Student: The target is a DUF3168 domain-containing protein, or one domain of it: MKKEILKTVMERIREKVPELRWVDADEGQLDFQDSRPPVAFPCCLVELSYPGAENMSAAHPGMQRVQVSLELKIGFNDCASFNVNKPLQVQETAFARLDMVEALHRAVQGFKMENCAKSFRRARCRPQKRPDGLKVYEVVYTADFIDNI

The starting minibinder is: MSKKEIKELLKGELLGLFRKIQRKVLRAGETEEVREEARFLIALKADNVVANLGDEEIARLLREVAESDFQTLEELLEYFEAIKKVIDEKYS

Predicted structure:
Amino acid sequence: MKKEILKTVMERIREKVPELRWVDADEGQLDFQDSRPPVAFPCCLVELSYPGAENMSAAHPGMQRVQVSLELKIGFNDCASFNVNKPLQVQETAFARLDMVEALHRAVQGFKMENCAKSFRRARCRPQKRPDGLKVYEVVYTADFIDNI
Amino acid sequence: MSKKEIKELLKGELLGLFRKIQRKVLRAGETEEVREEARFLIALKADNVVANLGDEEIARLLREVAESDFQTLEELLEYFEAIKKVIDEKYS
Repeated sequence: MKKEILKTVMERIREKVPELRWVDADEGQLDFQDSRPPVAFPCCLVELSYPGAENMSAAHPGMQRVQVSLELKIGFNDCASFNVNKPLQVQETAFARLDMVEALHRAVQGFKMENCAKSFRRARCRPQKRPDGLKVYEVVYTADFIDNI
Repeated sequence: MSKKEIKELLKGELLGLFRKIQRKVLRAGETEEVREEARFLIALKADNVVANLGDEEIARLLREVAESDFQTLEELLEYFEAIKKVIDEKYS
């Protein structure tokens, strides 16, 4: 189930947001201390977690309803800002980041795949506070799946 | 993307992958469950190397590691170091 969810989500993200230069599992690539991050920008890094599971009724032994948390990090390495004192092209690049976050949201929000009892729904979207100047948005989605053991 | 950039990206991705597996071993030990999870992560990296870079050769090497019978982090490191040498040669 974890393998299929990760693969399907990555394929969908690549299909719907082809402007992403790198889509991969989150292995801490944005937090390398001794080198630049080993990704091409803009990137989307994907992590799954399972915050909870509950058994189905006695009529369905071996079935669980599994909560899934999908954490996405959308990374940009440009120096653009919304500062009105910057050239217009710099400001337009900053707005383009928000457009790409919106495109990713449209790809994931409401996405329903096989064995999905509740589609992915956005739980959080926020810019990450970073000392290194990378622009990273953290976006979390939740969904429910039925797992047959 | 230049050869130098691809070389550094691939080596960085292998390092990140190894560190993630190492953390799993530190938490849970060198169990069969951890080895199966590591094999999954390595196979997934191979798929993403193709998807992100189109590098079928490095992806094939990663899949061979995922399909191997490695038992320990030391064995896994030896495989990853061998792949790094191929990366260095290919993108020299």

Where do they meet?

Tutor: The binder's first two helices cover a target helix running through Lys3 to Arg14, a strand carrying Trp22 and Asp24, and loops bearing Glu27, Phe32 and Pro38. Every structure and outcome here is computed, not measured. Each round mutates the incumbent, the best binder so far.

Student: Round one is D47G, in helix 2, where Asp47 forms a salt bridge with target Lys7.

Tutor: It scores below the incumbent. Gly47 makes no lasting contact, and binder Glu37 loses its bridge to target Lys2. Glycine may also loosen the helix.

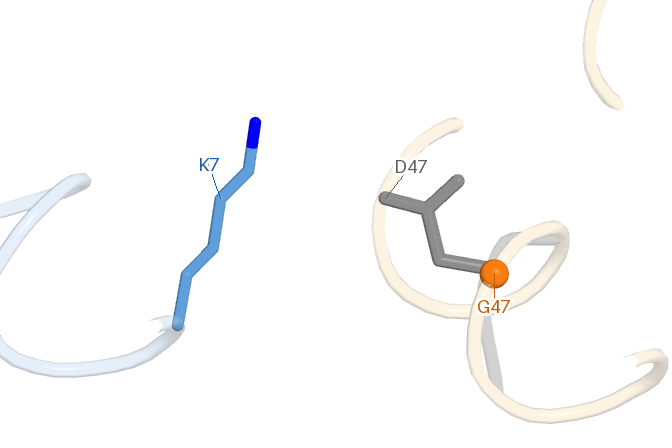
D47G beside target Lys7, with the old side chain gray, the new one orange and target residues blue. In every panel, a dashed line is a polar contact in that particular model; the description keeps to bonds found in a majority of the models.

Student: What about G12Y? Gly12, in helix 1, only grazes target Phe32 and Pro38.

Tutor: The predicted effect is strongly negative. Tyrosine reaches target Phe32, Ser35 and Pro38, but its bulk may crowd that loop.

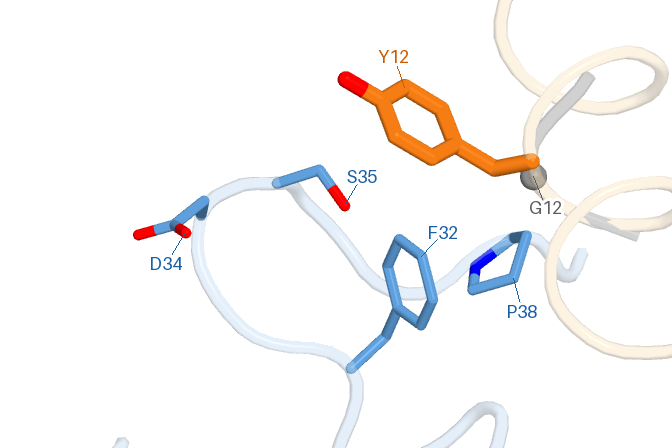
G12Y near target Phe32, Ser35 and Pro38.

Student: Next is G12F/L17R/K45L/A51R. Besides Gly12's light contacts, Leu17 meets target Glu27, Lys45 bridges to target Asp24 and Glu27, and Ala51 touches target Arg14.

Tutor: This is expected to be a much weaker binder, with no reliable placement. Crowding at 12 or losing Lys45's bridges could contribute, but neither is isolated.

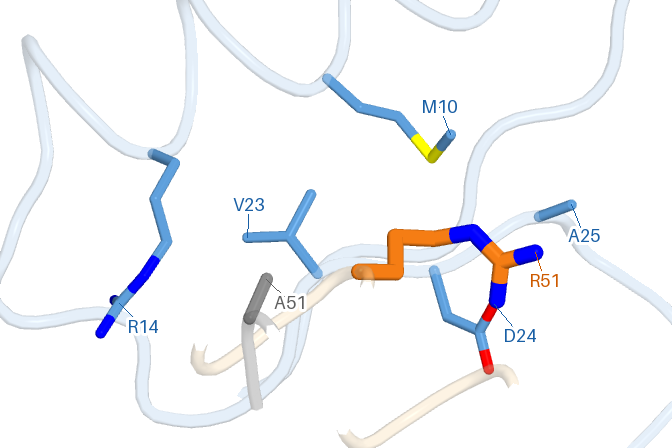
A51R near target Met10, Arg14 and Asp24.

Student: And K20D? Lys20, in helix 1, hydrogen-bonds to the backbone of target Asp26 and lies against Glu27.

Tutor: It scores far below the incumbent. Aspartate still touches Glu27 but loses the hydrogen bond, and the acidic loop probably repels it.

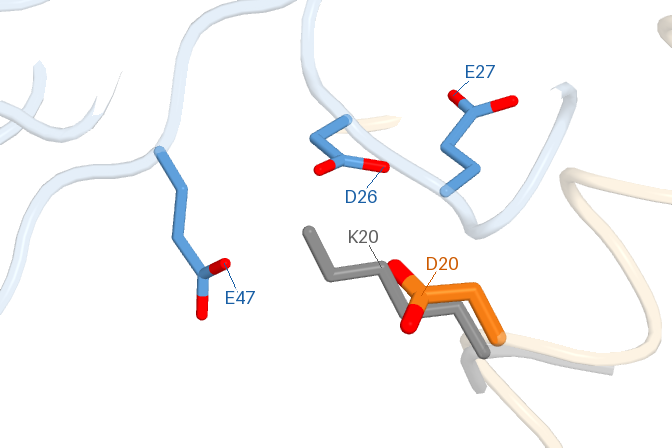
K20D beside target Asp26 and Glu27.

Student: Then E8D/D47S/A51K/L53I. Glu8 has no steady partner, while Asp47, Ala51 and Leu53 meet target Lys7, Arg14 and Trp22, respectively.

Tutor: The predicted effect is large and negative. No dependable complex emerges, so contacts cannot tell us which mutation matters.

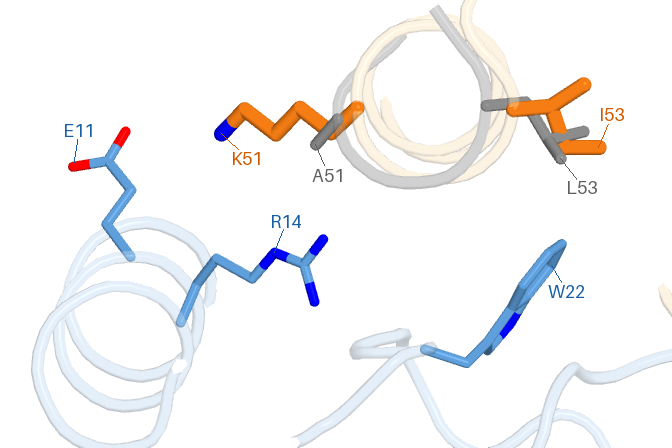
A51K/L53I near target Glu11, Arg14 and Trp22.

Student: How about G16A/L26E/N48Q/A51K? Gly16 brushes target Glu27 and Phe32, and Leu26 has no steady contact. Asn48 hydrogen-bonds to target Arg14 and Asp24, and Ala51 touches Arg14.

Tutor: This scores above the incumbent and replaces it. Ala16 rests on target Phe32, Gln48 contacts Met10 and Asp24 while still bonding to Arg14, and Lys51 bridges to Glu11. Binder Glu26 has no partner. Added packing and charge pairing plausibly help, though no mutation earns individual credit. Binder Glu37 and Asp47 both lose their bridges, so those look dispensable.

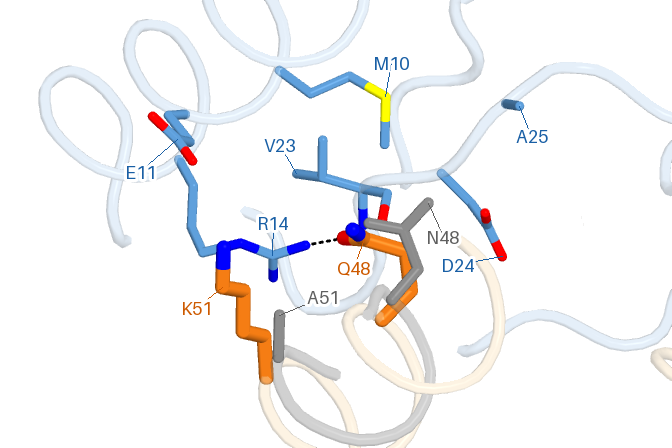
N48Q/A51K near target Met10, Glu11, Arg14 and Asp24.

Student: Now L9W. Leu9, in helix 1, nestles against target Trp22, Pro38, Val39 and Ala40.

Tutor: A much weaker binder is expected, and its position is uncertain. Tryptophan is probably too large for this hydrophobic patch.

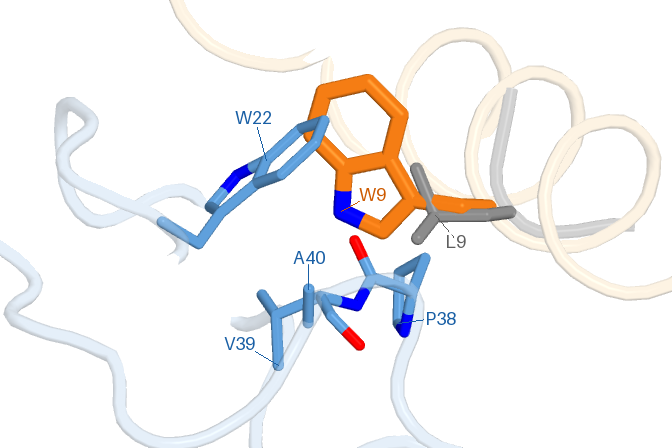
L9W, overlaid on the earlier pose, near target Trp22, Pro38, Val39 and Ala40.

Student: What of L62I? Leu62, in helix 3, makes no steady target contact.

Tutor: The prediction is essentially unchanged, and the incumbent stays. Isoleucine has no partner either, as fits a conservative swap away from the interface.

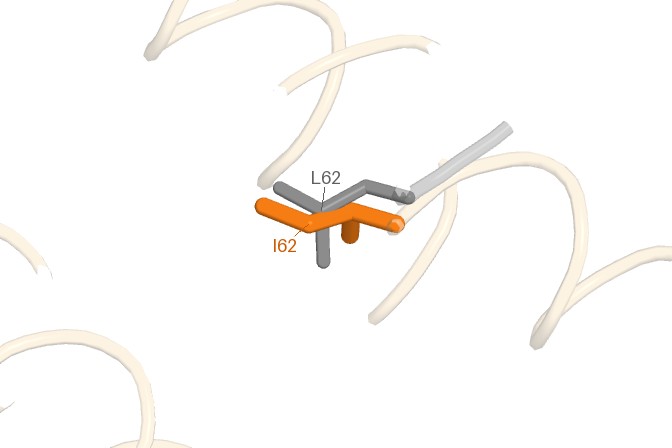
L62I, with no target residue close enough to draw.

Student: Next comes L9K/L15E/R19Q/K51R. Leu9 occupies that patch, Leu15 meets target Phe32, Arg19 skims it, and Lys51 contacts target Glu11 and Arg14.

Tutor: It scores far below the incumbent and has no trustworthy pose. Charges replacing two leucines at nonpolar contacts are plausible causes, though the round cannot separate them.

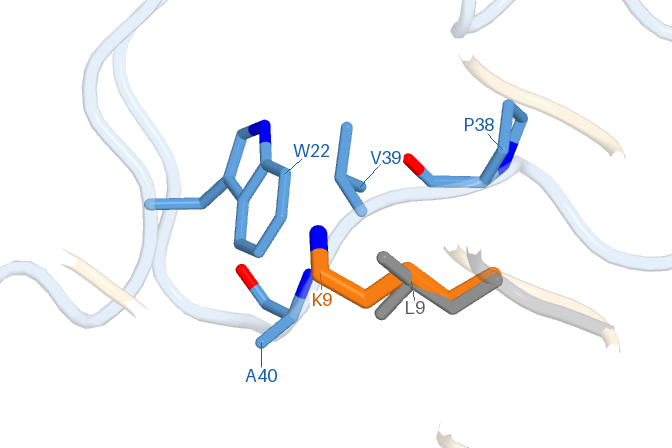
L9K, overlaid on the earlier pose, near target Trp22, Pro38 and Val39.

Student: And F40R? Phe40, in helix 2, lies across target Lys3, Leu6 and Lys7.

Tutor: The predicted effect is sharply negative, leaving the binder's placement unresolved. Arginine likely trades nonpolar packing for repulsion from those lysines.

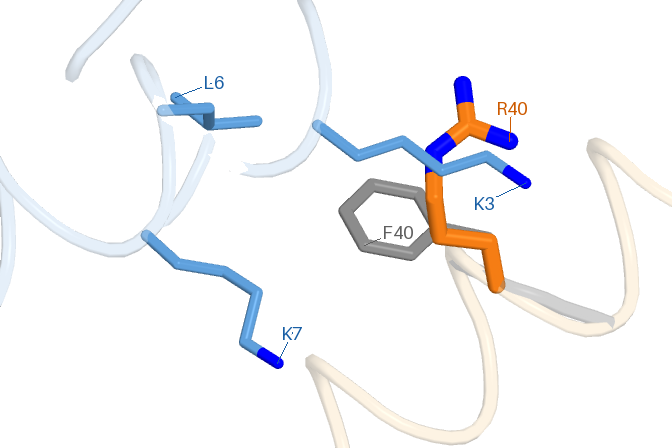
F40R, overlaid on the earlier pose, near target Lys3, Leu6 and Lys7.

Student: What does L17P do? Leu17, in helix 1, leans on target Glu27.

Tutor: It is expected to be a far weaker binder. Proline still touches Glu27, but binder Glu13 loses its hydrogen bond to target Trp22, and Leu9 leaves target Ala40. Proline probably distorts the helix.

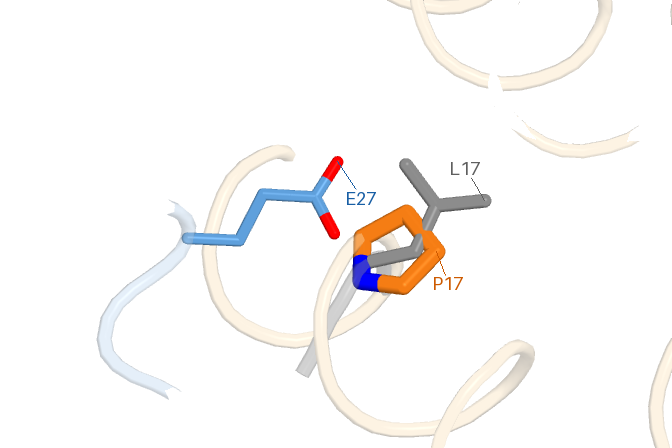
L17P beside target Glu27.

Student: Then L9F, at the leucine against target Trp22, Pro38, Val39 and Ala40?

Tutor: That scores far below the incumbent, without a reliable pose. Together with tryptophan, it suggests that shape matters here as well as hydrophobicity.

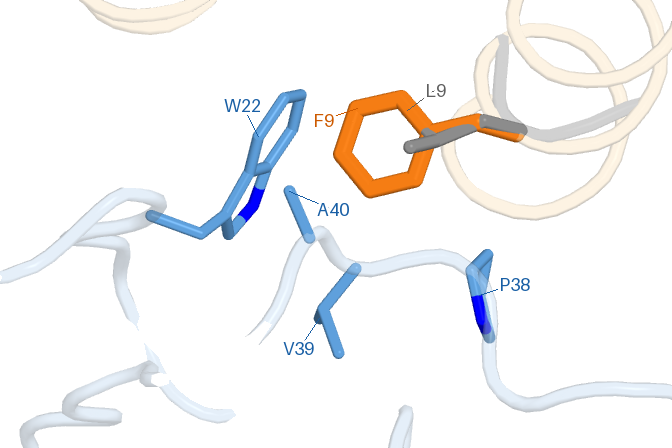
L9F, overlaid on the earlier pose, near target Trp22, Pro38 and Val39.

Student: How does F40M fare, replacing the ring on target Lys3, Leu6 and Lys7?

Tutor: The predicted effect is about neutral, so Phe40 stays. Methionine contacts target Lys2 and Lys3, while binder Leu44 picks up Leu6 and Lys7. An uncharged, nonpolar chain apparently suffices.

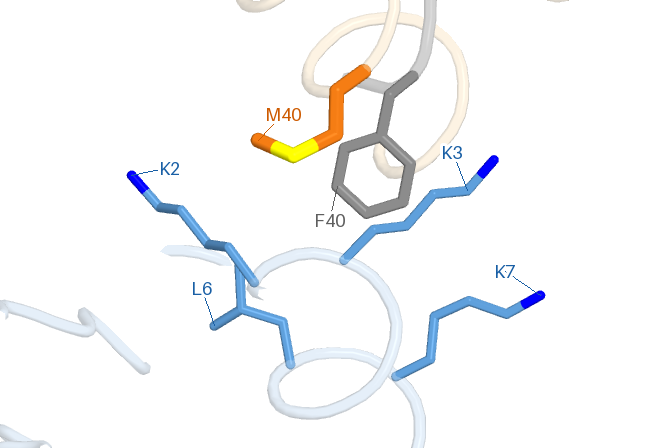
F40M near target Lys2, Lys3, Leu6 and Lys7.

Student: Now G12L/A16Y/F40Q/L53Y. Gly12 and Ala16 adjoin target Phe32, Phe40 covers the target helix, and Leu53 meets target Trp22.

Tutor: Expect a much weaker binder, with no credible docked structure. Bulk at 12 and 16 may obstruct the loop, but the other mutations could also matter.

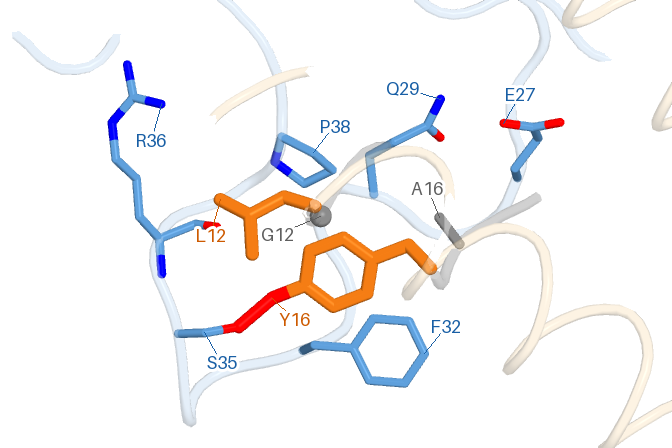
G12L/A16Y near target Glu27, Phe32 and Pro38.

Student: What about E13D/K20R/E36Y/Q48E? Glu13 hydrogen-bonds to target Trp22 and Gln29, near Asp24 and Glu27. Lys20 holds the target's Asp26 backbone, Glu36 has no partner, and Gln48 meets target Met10, Arg14 and Asp24.

Tutor: The set scores far below the incumbent, and its binding geometry is unclear. One possible cause is that Glu48 adds negative charge beside target Asp24.

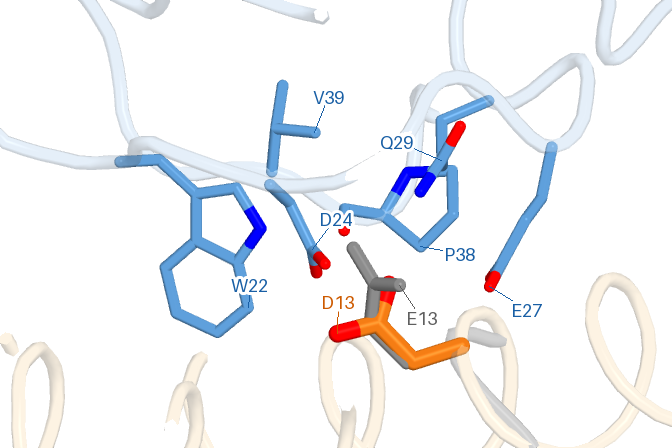
E13D, overlaid on the earlier pose, near target Trp22, Asp24, Glu27 and Gln29.

Student: And E13S? In helix 1, Glu13 has those hydrogen bonds and acidic neighbors, and also touches target Pro38.

Tutor: The predicted effect is positive, making this the incumbent. Serine only grazes target Trp22, Glu27 and Pro38. Relief from repulsion by Asp24 and Glu27 probably outweighs the lost hydrogen bonds.

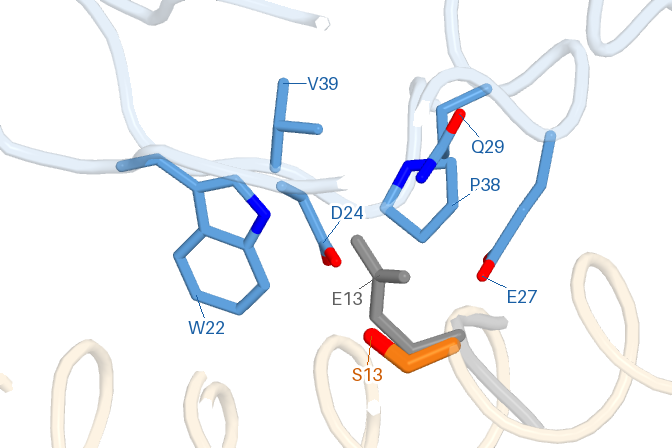
E13S near target Trp22, Asp24, Glu27 and Gln29.

Student: Which design is best overall?

Tutor: The one carrying E13S/G16A/L26E/N48Q/A51K, which scores far above the start: MSKKEIKELLKGSLLALFRKIQRKVERAGETEEVREEARFLIALKADQVVKNLGDEEIARLLREVAESDFQTLEELLEYFEAIKKVIDEKYS

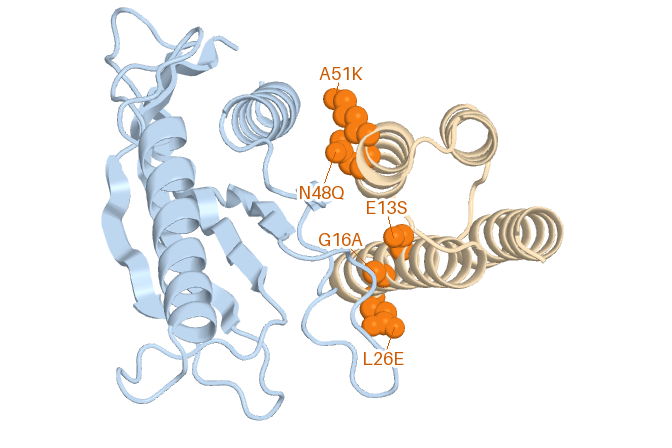
The final complex, with the target pale blue, the binder pale orange and side chains that differ from the start as orange spheres.

Student: So what does this target want?

Tutor: On helix 1, the predictions favor Leu9 against target Trp22, Pro38 and Val39, and small Gly12 and Ala16 beside Phe32. Facing the target's acidic stretch, they favor a small, neutral residue at 13 and lysine at 20.

On helix 2, they favor phenylalanine or methionine at 40 against the target helix. The best design also sets Leu44 on target Leu6 and Met10, Lys45 by Asp24 and Glu27, Gln48 and Asn52 by Arg14, Lys51 by Glu11, and Leu53 on Trp22, though none of these is tested alone.

They disfavor aromatic rings at 9 or 12, acids at 13 or 20, arginine at 40, proline at 17 and glycine at 47.